# A nanobody against plastocyanin

The target was plastocyanin from Thermoleophilum album.

Target sequence: MPTVRNSSAIVGAARKAVHLARSPAGRRPRPLPVWSLLMAAGIVAASGCGQVERGGRGFARAVPGASVQVTAREYGFTPARIDLARAGRLRFVVRNVGSLPHDLRLRDERGRELGGTPAFERGSRTVTFVLRPGRYTYYCSIGDHEQLGMRGVLVVRTR

Starting nanobody, numbered sequentially like the target: EVQLQESGGGLVQAGGSLRLSCAASGSISSLHTQGWYRQAPGKQREVVAVILSDGTTAYVDSVKGRFTISRDNAKNTVYLQMNSLKPEDTAVYYCNVKKSRSSSDLEWGKGTLVTVSS

Modelled complex:
Amino acid sequence: MPTVRNSSAIVGAARKAVHLARSPAGRRPRPLPVWSLLMAAGIVAASGCGQVERGGRGFARAVPGASVQVTAREYGFTPARIDLARAGRLRFVVRNVGSLPHDLRLRDERGRELGGTPAFERGSRTVTFVLRPGRYTYYCSIGDHEQLGMRGVLVVRTR
Amino acid sequence: EVQLQESGGGLVQAGGSLRLSCAASGSISSLHTQGWYRQAPGKQREVVAVILSDGTTAYVDSVKGRFTISRDNAKNTVYLQMNSLKPEDTAVYYCNVKKSRSSSDLEWGKGTLVTVSS
Repeated sequence: MPTVRNSSAIVGAARKAVHLARSPAGRRPRPLPVWSLLMAAGIVAASGCGQVERGGRGFARAVPGASVQVTAREYGFTPARIDLARAGRLRFVVRNVGSLPHDLRLRDERGRELGGTPAFERGSRTVTFVLRPGRYTYYCSIGDHEQLGMRGVLVVRTR
Repeated sequence: EVQLQESGGGLVQAGGSLRLSCAASGSISSLHTQGWYRQAPGKQREVVAVILSDGTTAYVDSVKGRFTISRDNAKNTVYLQMNSLKPEDTAVYYCNVKKSRSSSDLEWGKGTLVTVSS
């Protein structure tokens, strides 16, 4: 048997957990009234075209019946925030540009999963949800990807 | 509750091979994903390979063609065959499992050290 000749050892009991945002827990009622009133100005609302053309780094706005493009990669979604103007249908077009399989799953504020895409490698998948008003999380369910930051917030407004 | 135990690490010369094992025990009715990760000193933990419940596998680019993840469902064990090892592969290797899509179902092993000498 050849013997291993190097005595250098890498010691590493330390688990570097992810640097997910520390608190995925905690439902917390946000002070929506102040925030909502400012947003109610509709100043940033796209004119109901359904597809957010601007996207900005982490934000998209949609109306019922629209599609929203979401790019997946290690470890994040772009955009990470989507506002749906009111209850109704929203179609996610999810493009995986990473090297690992990803999915996009949706859960409501109580943690109940509402479905999503299957896991897939590079390419695109679509999924459509019919949504009531509320706050939802879209996330990748593969391994520790959500903990590493693969999640976003979907807010469905009452009006 | 799932408990994970890695084994198979050690000291090996560059170009050599090792096979890591990750045995799972406890309440295992179904698994969503399983994977191997590694952490070198002073670096963040990175993914090495994943295997999905349907058998689909994927690898980080730096190990493609050299490493193979596999699963034996009868033994509740996931393997990482590591060939053509390089000094850059030196790290503590961790397995994990995710029993469902919930993040609270993510479990990690304690790790096994792999040292690749030049």

All structures were computed, and the effect of each mutation was inferred from those predictions rather than measured.

1. The first trial introduced T57S/L106F. In the starting nanobody, the initial incumbent, Thr57 of CDR2 grazed the target's Glu121, and Leu106 of CDR3 rested against its Gly143 and Asp144. There was reason to expect that the pair would weaken binding. The variant had no reliable modelled placement and was set aside. A rigid aromatic ring may have fitted the leucine's site poorly, but the two effects could not be separated.

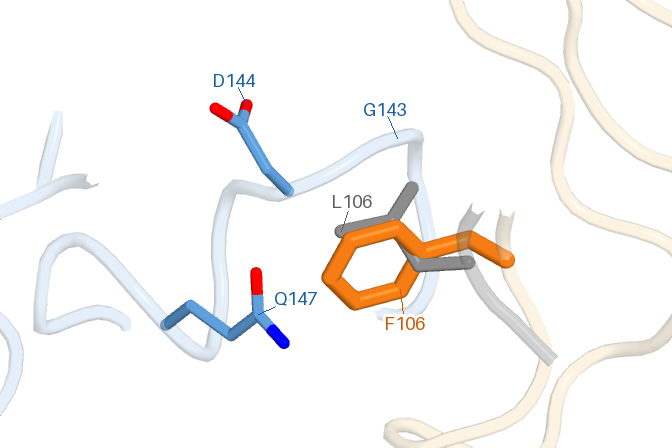
L106F beside the target's Gly143, Asp144 and Gln147, with the old side chain in gray, the new one in orange and target residues in blue. In every panel, a dashed line is a polar contact in that particular model; the description keeps to bonds found in a majority of the models.

2. The next mutations were L52I/S103V. Leu52 of CDR2 lay against the target's Pro101 and Ile142, while Ser103 of CDR3 only brushed its Glu146 and Gln147. If tested, this variant would be expected to come out behind the incumbent. Its position on the target was uncertain. Isoleucine branches closer to the backbone than leucine and may have matched the nonpolar patch less well, although placing valine beside polar residues could also have been responsible.

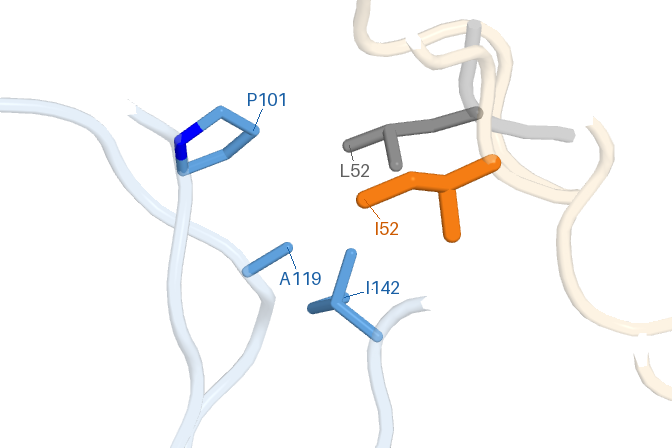
L52I near the target's Pro101, Ala119 and Ile142.

3. H32S changed a CDR1 histidine that lay against the target's Ser141 and hydrogen-bonded to both its backbone and its side chain. For binding, the mutation was predicted to be harmful. No dependable complex emerged. Serine can also form hydrogen bonds, but it probably lacked the reach and the second polar atom that the imidazole ring provided.

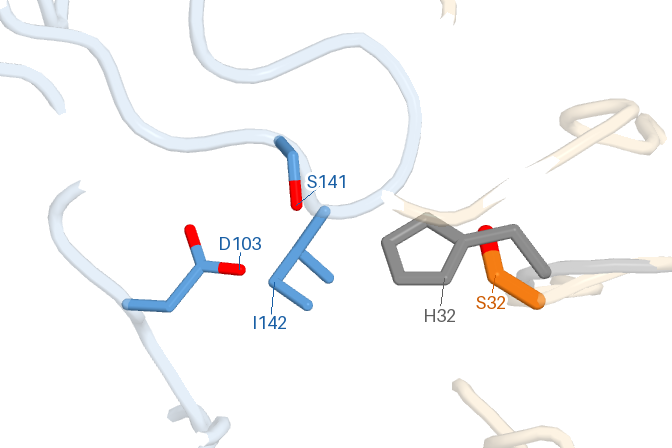
H32S with the target's Asp103, Ser141 and Ile142.

4. L52R returned to the CDR2 leucine that covered the target's Pro101 and Ile142. Against the incumbent, it likely lost on predicted binding. The model could not place the variant with confidence. Proline and isoleucine side chains offer nothing to compensate a charge, so this patch presumably suited leucine better than a long, charged arginine.

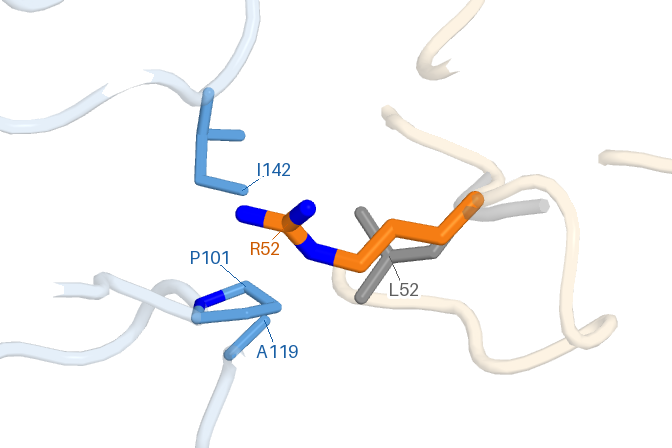
L52R beside the target's Pro101, Ala119 and Ile142.

5. T33N/T56M altered CDR1 and CDR2 together. Thr33 touched the target's Ile142 and hydrogen-bonded to the backbone of its Gly143, whereas Thr56 made only glancing contact with its Glu121. With both mutations, the modelled complex seemed more loosely bound. Its arrangement was left in doubt. Threonine pairs a hydroxyl with a methyl group, a combination that asparagine may have failed to replace at position 33, but this trial alone could not assign the loss.

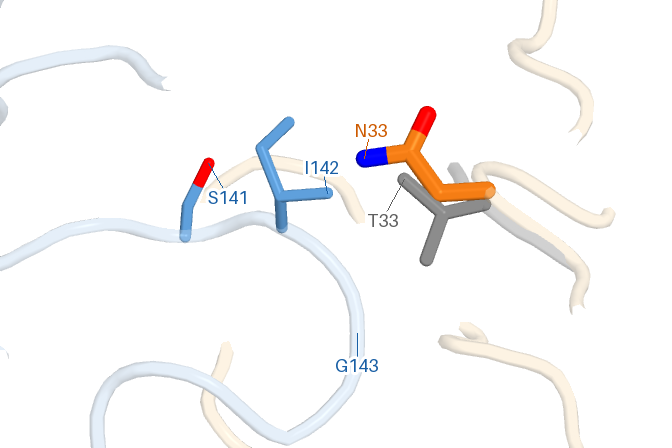
T33N with the target's Ser141, Ile142 and Gly143.

6. R101K/S103G made two changes in CDR3. Arg101 lay against the target's Arg105, Glu113 and Ser141, its positive charge close to that of the target arginine. Ser103 had marginal contact with the target's Glu146 and Gln147. There were grounds to expect weaker binding from this pair. No trustworthy pose was obtained. Lysine kept the charge but gave up the flat guanidinium group, while glycine may have loosened the loop, and either could have mattered.

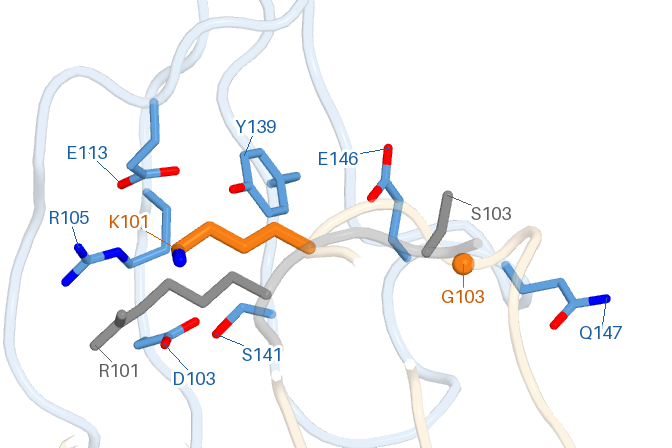
R101K/S103G near target residues including Arg105, Glu113, Ser141, Glu146 and Gln147.

7. Y59L/L106F combined a second test of phenylalanine with a change in CDR2. Tyr59 just reached the target's Leu100, and Leu106 rested on its Gly143 and Asp144. In a binding test, the variant would be predicted to trail the incumbent. It could not be positioned reliably. L106F was common to this trial and trial 1, which cast suspicion on the phenylalanine without isolating it.

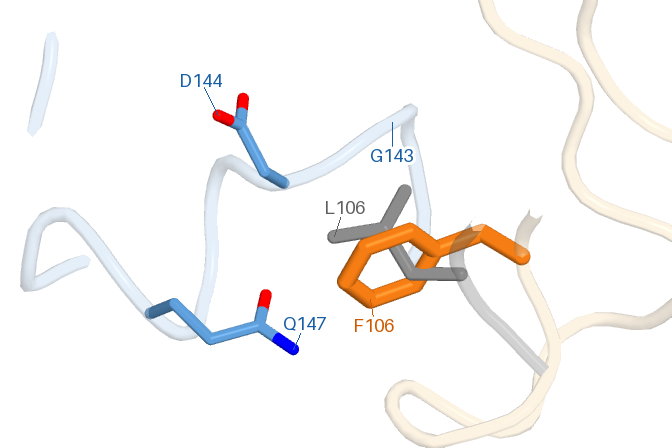
L106F next to the target's Gly143, Asp144 and Gln147.

8. R101K was then made alone, replacing the CDR3 arginine that met the target's Arg105, Glu113 and Ser141. Its computed effect on binding was detrimental. The placement was again uncertain, so lysine was enough to cause a loss without S103G. Positive charge alone evidently did not satisfy this site. The broad guanidinium group, which can stack against another arginine despite their like charges, probably fitted better.

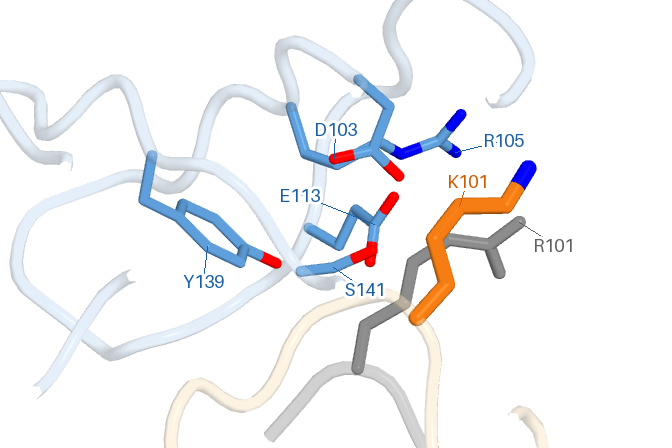
R101K among the target's Asp103, Arg105, Glu113, Tyr139 and Ser141.

9. T56M was also made alone, at the CDR2 threonine that skimmed the target's Glu121. Against the incumbent, it likely won on predicted binding. Met56 settled against the target's Pro101 as the nanobody shifted, while the nanobody's Lys98 stopped packing against the target's Ser141. The longer, flexible, nonpolar side chain apparently reached a surface that threonine could not. The result also pointed to T33N as the liability in trial 5. The T56M variant became the incumbent.

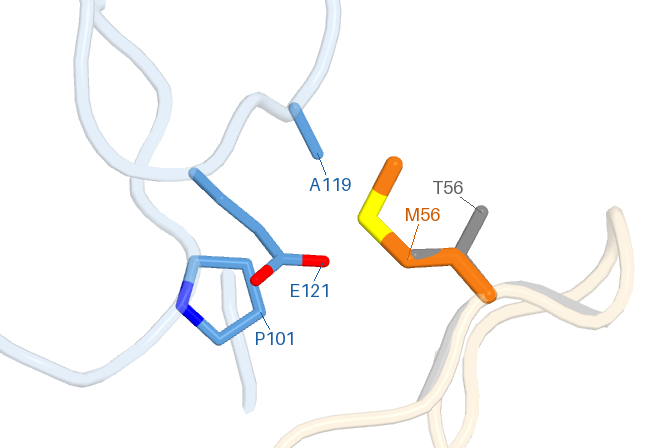
T56M with the target's Pro101, Ala119 and Glu121.

10. I28V removed a methylene group from a CDR1 residue that had no consistent contact with the target. With this mutation, the predicted complex seemed less tightly bound. Val28 made no lasting contact either, although the pose moved. The contacts did not explain the loss, and Ile28 was retained.

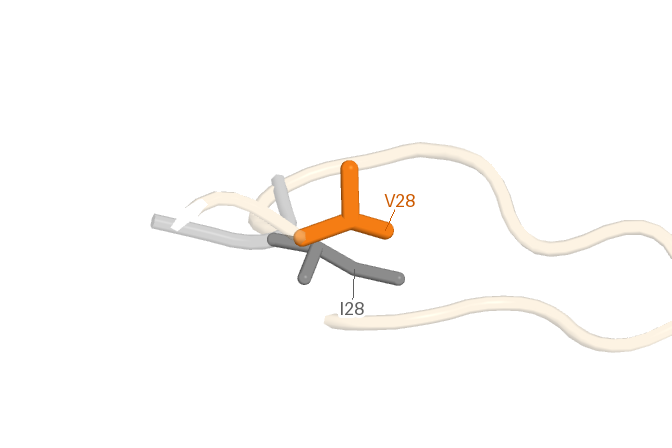
I28V, with no target residue close enough to be drawn.

11. S102Y placed a large aromatic side chain in CDR3, where Ser102 had no persistent contact with the target. There was reason to expect much weaker binding. The variant had no convincing pose from which to read a cause. The ring may have been hard to accommodate with the nanobody seated as it was in this incumbent, which remained unchanged.

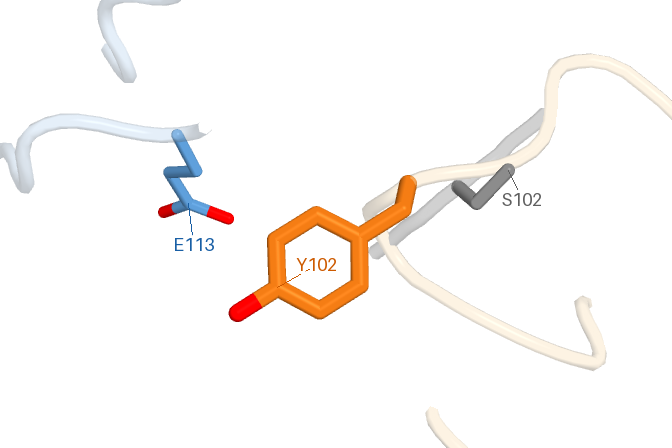
S102Y near the target's Glu113.

12. L106K replaced the CDR3 leucine, which in the incumbent lay against the target's Asp144. If tested, it would be expected to fall far behind. The model found no secure placement, even though a lysine beside an aspartate might have promised a salt bridge. Together with the two phenylalanine variants, this suggested that the site favored leucine's compact aliphatic shape over either a charge or a ring.

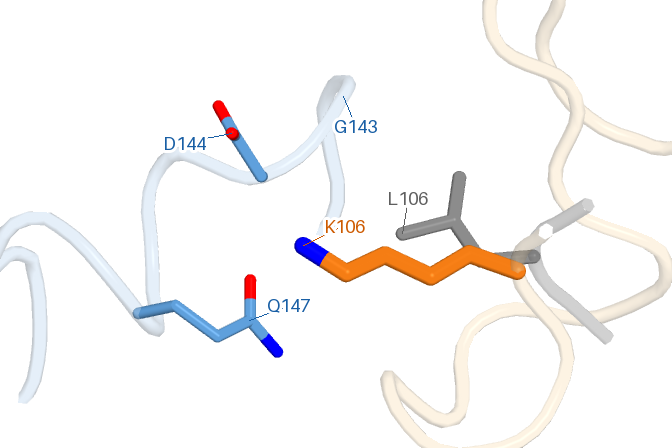
L106K beside the target's Gly143, Asp144 and Gln147.

13. I28V/S102Y joined the mutations of trials 10 and 11, at CDR1 and CDR3 positions that did not regularly touch the target. For binding, the combination was predicted to be very harmful. The complex remained poorly defined. Each mutation had been unfavorable alone, and the smaller residue at position 28 evidently did nothing to help accommodate the tyrosine.

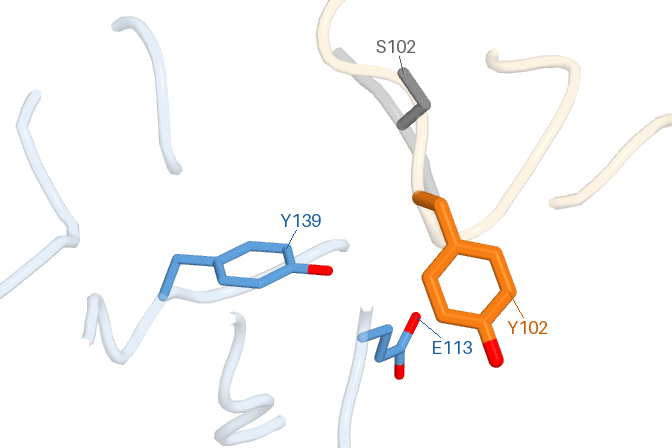
S102Y with the target's Glu113 and Tyr139.

14. A58M/K98R enlarged two interface residues. Ala58 of CDR2 touched the target's Pro101. Lys98 of CDR3 hydrogen-bonded to the backbone of the target's Ser141 and Gly143 and lay against the latter. Against the incumbent, the pair likely lost on predicted binding by a wide margin. No credible pose resulted. Methionine may have crowded the proline, or arginine may have been unable to reproduce the lysine's hydrogen-bond geometry, but neither was tried alone.

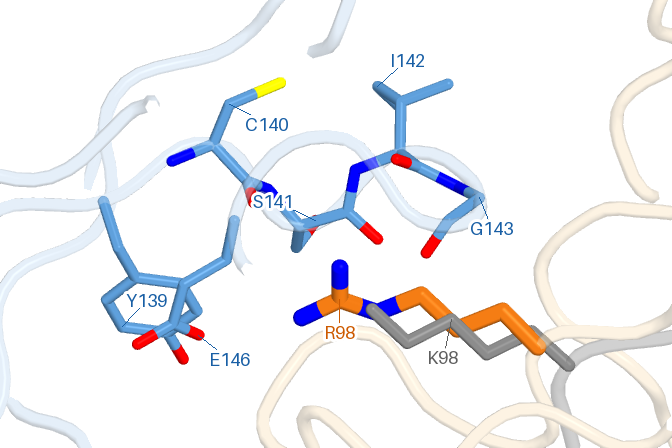
K98R near target residues including Ser141, Ile142 and Gly143.

15. A58G/S102Y removed the CDR2 methyl group that touched the target's Pro101 and put tyrosine in place of the CDR3 serine, which had no stable contact. With this pair, the modelled complex seemed much more tightly bound. The nanobody shifted, leaving Gly58 in faint contact with the target's Leu100 and Pro101 and Tyr102 against its Glu113. The nanobody's Arg101 gained a salt bridge to that glutamate, and Met56 reached the target's Phe120. His32 kept its hydrogen bonds to the target's Ser141 but no longer packed against it. Since S102Y had been so unfavorable with Ala58, glycine plausibly allowed a seating in which the ring became useful. A58G was never tested alone, however, so the gain belonged to the pair. Both mutations joined T56M in the new incumbent.

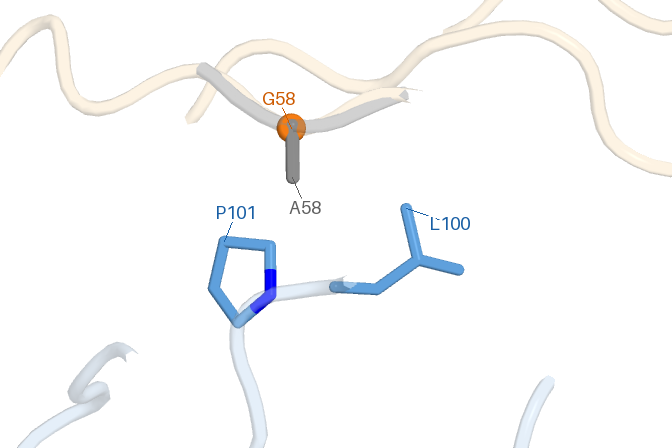
A58G beside the target's Leu100 and Pro101.

16. L31F exchanged a CDR1 leucine, which made no sustained contact with the target, for an aromatic residue. There was reason to expect that it would strengthen binding. The pose shifted, yet Phe31 did not engage the target consistently either. The contacts offered no explanation, although an indirect effect on the loop carrying the nanobody's His32 and Thr33 was possible. L31F was carried forward.

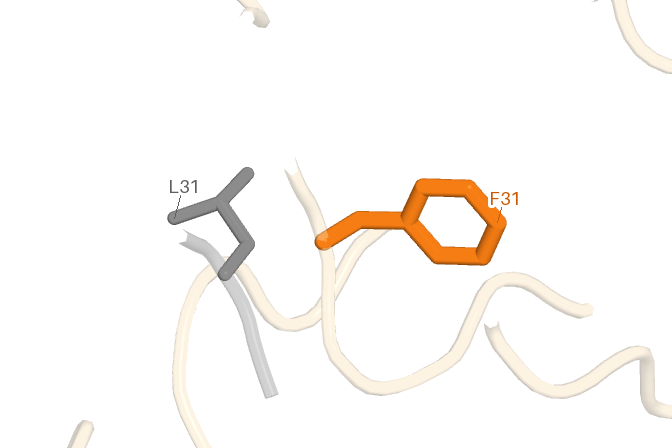
L31F, with no target residue near enough to appear.

17. Y59D changed a CDR2 tyrosine whose backbone now hydrogen-bonded to the target's Ser99. If tested, it would be expected to come out about level with the incumbent. Asp59 kept that bond, as was reasonable for an interaction made by the main chain. The pose moved, bringing the nanobody's Val60 against the target's Leu100 but breaking the hydrogen bond from Thr33 to the backbone of the target's Gly143. These changes may have offset each other, and Tyr59 was kept.

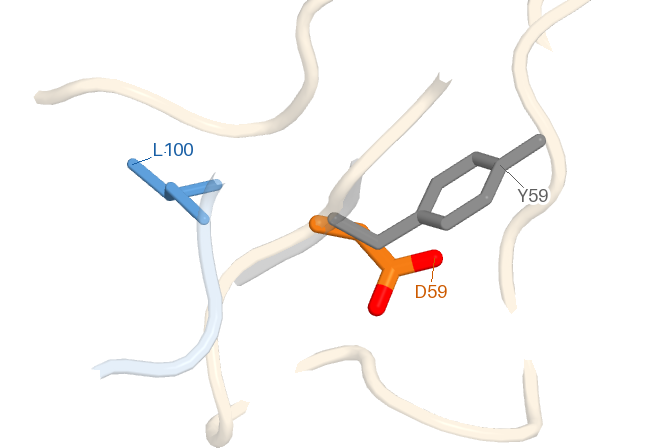
Y59D near the target's Leu100.

The best design overall came from trial 16 and carried L31F/T56M/A58G/S102Y. Its interface was modelled with confidence, and it was predicted to bind far better than the starting nanobody.

Final sequence: EVQLQESGGGLVQAGGSLRLSCAASGSISSFHTQGWYRQAPGKQREVVAVILSDGMTGYVDSVKGRFTISRDNAKNTVYLQMNSLKPEDTAVYYCNVKKSRYSSDLEWGKGTLVTVSS

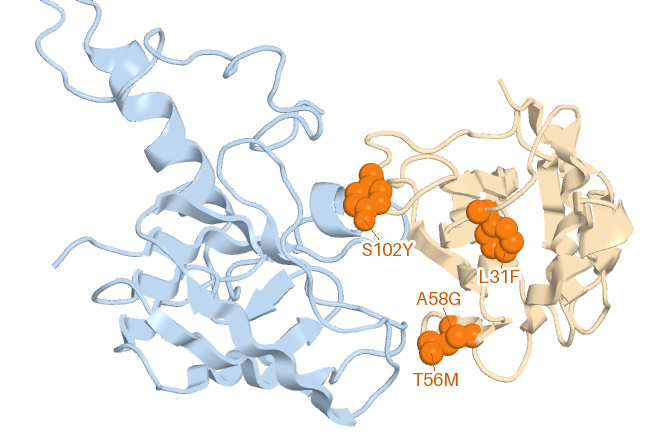
The whole final complex, with the target in pale blue, the nanobody in pale orange and the side chains that differ from the start as orange spheres.

The predictions favored a binder that met the target's loop from Ser141 to Asp144 with closely fitted polar groups. The nanobody's His32, Thr33 and Lys98 supplied hydrogen bonds to Ser141 and Gly143 of that loop. Framework Tyr37, which was never varied, bonded to the target's Asp144, and Leu106 lay against Gly143 and Asp144.

The neighboring surface favored nonpolar side chains. The nanobody's Leu52 covered the target's Ile142, Val50 met its Pro101, and Val47 met its Tyr75 and Leu100. A long, flexible methionine at position 56 extended the contact across the target's Pro101, Ala119, Phe120 and Glu121. At the target's Glu113, the preferred arrangement was the nanobody's Arg101 in a salt bridge with Tyr102 alongside, the tyrosine being favorable only in the company of Gly58. Away from the interface, Ile28 and Phe31 were preferred for reasons the contacts did not reveal, while position 59 bonded through its backbone and tolerated aspartate.

The predictions argued against shortening His32, putting a positive charge at position 52 or 106, exchanging Arg101 for lysine, and adding Tyr102 while Ala58 remained. Asparagine at position 33 was a probable liability. Isoleucine at 52, methionine at 58, arginine at 98 and phenylalanine at 106 were also suspect, though each was seen only alongside another mutation.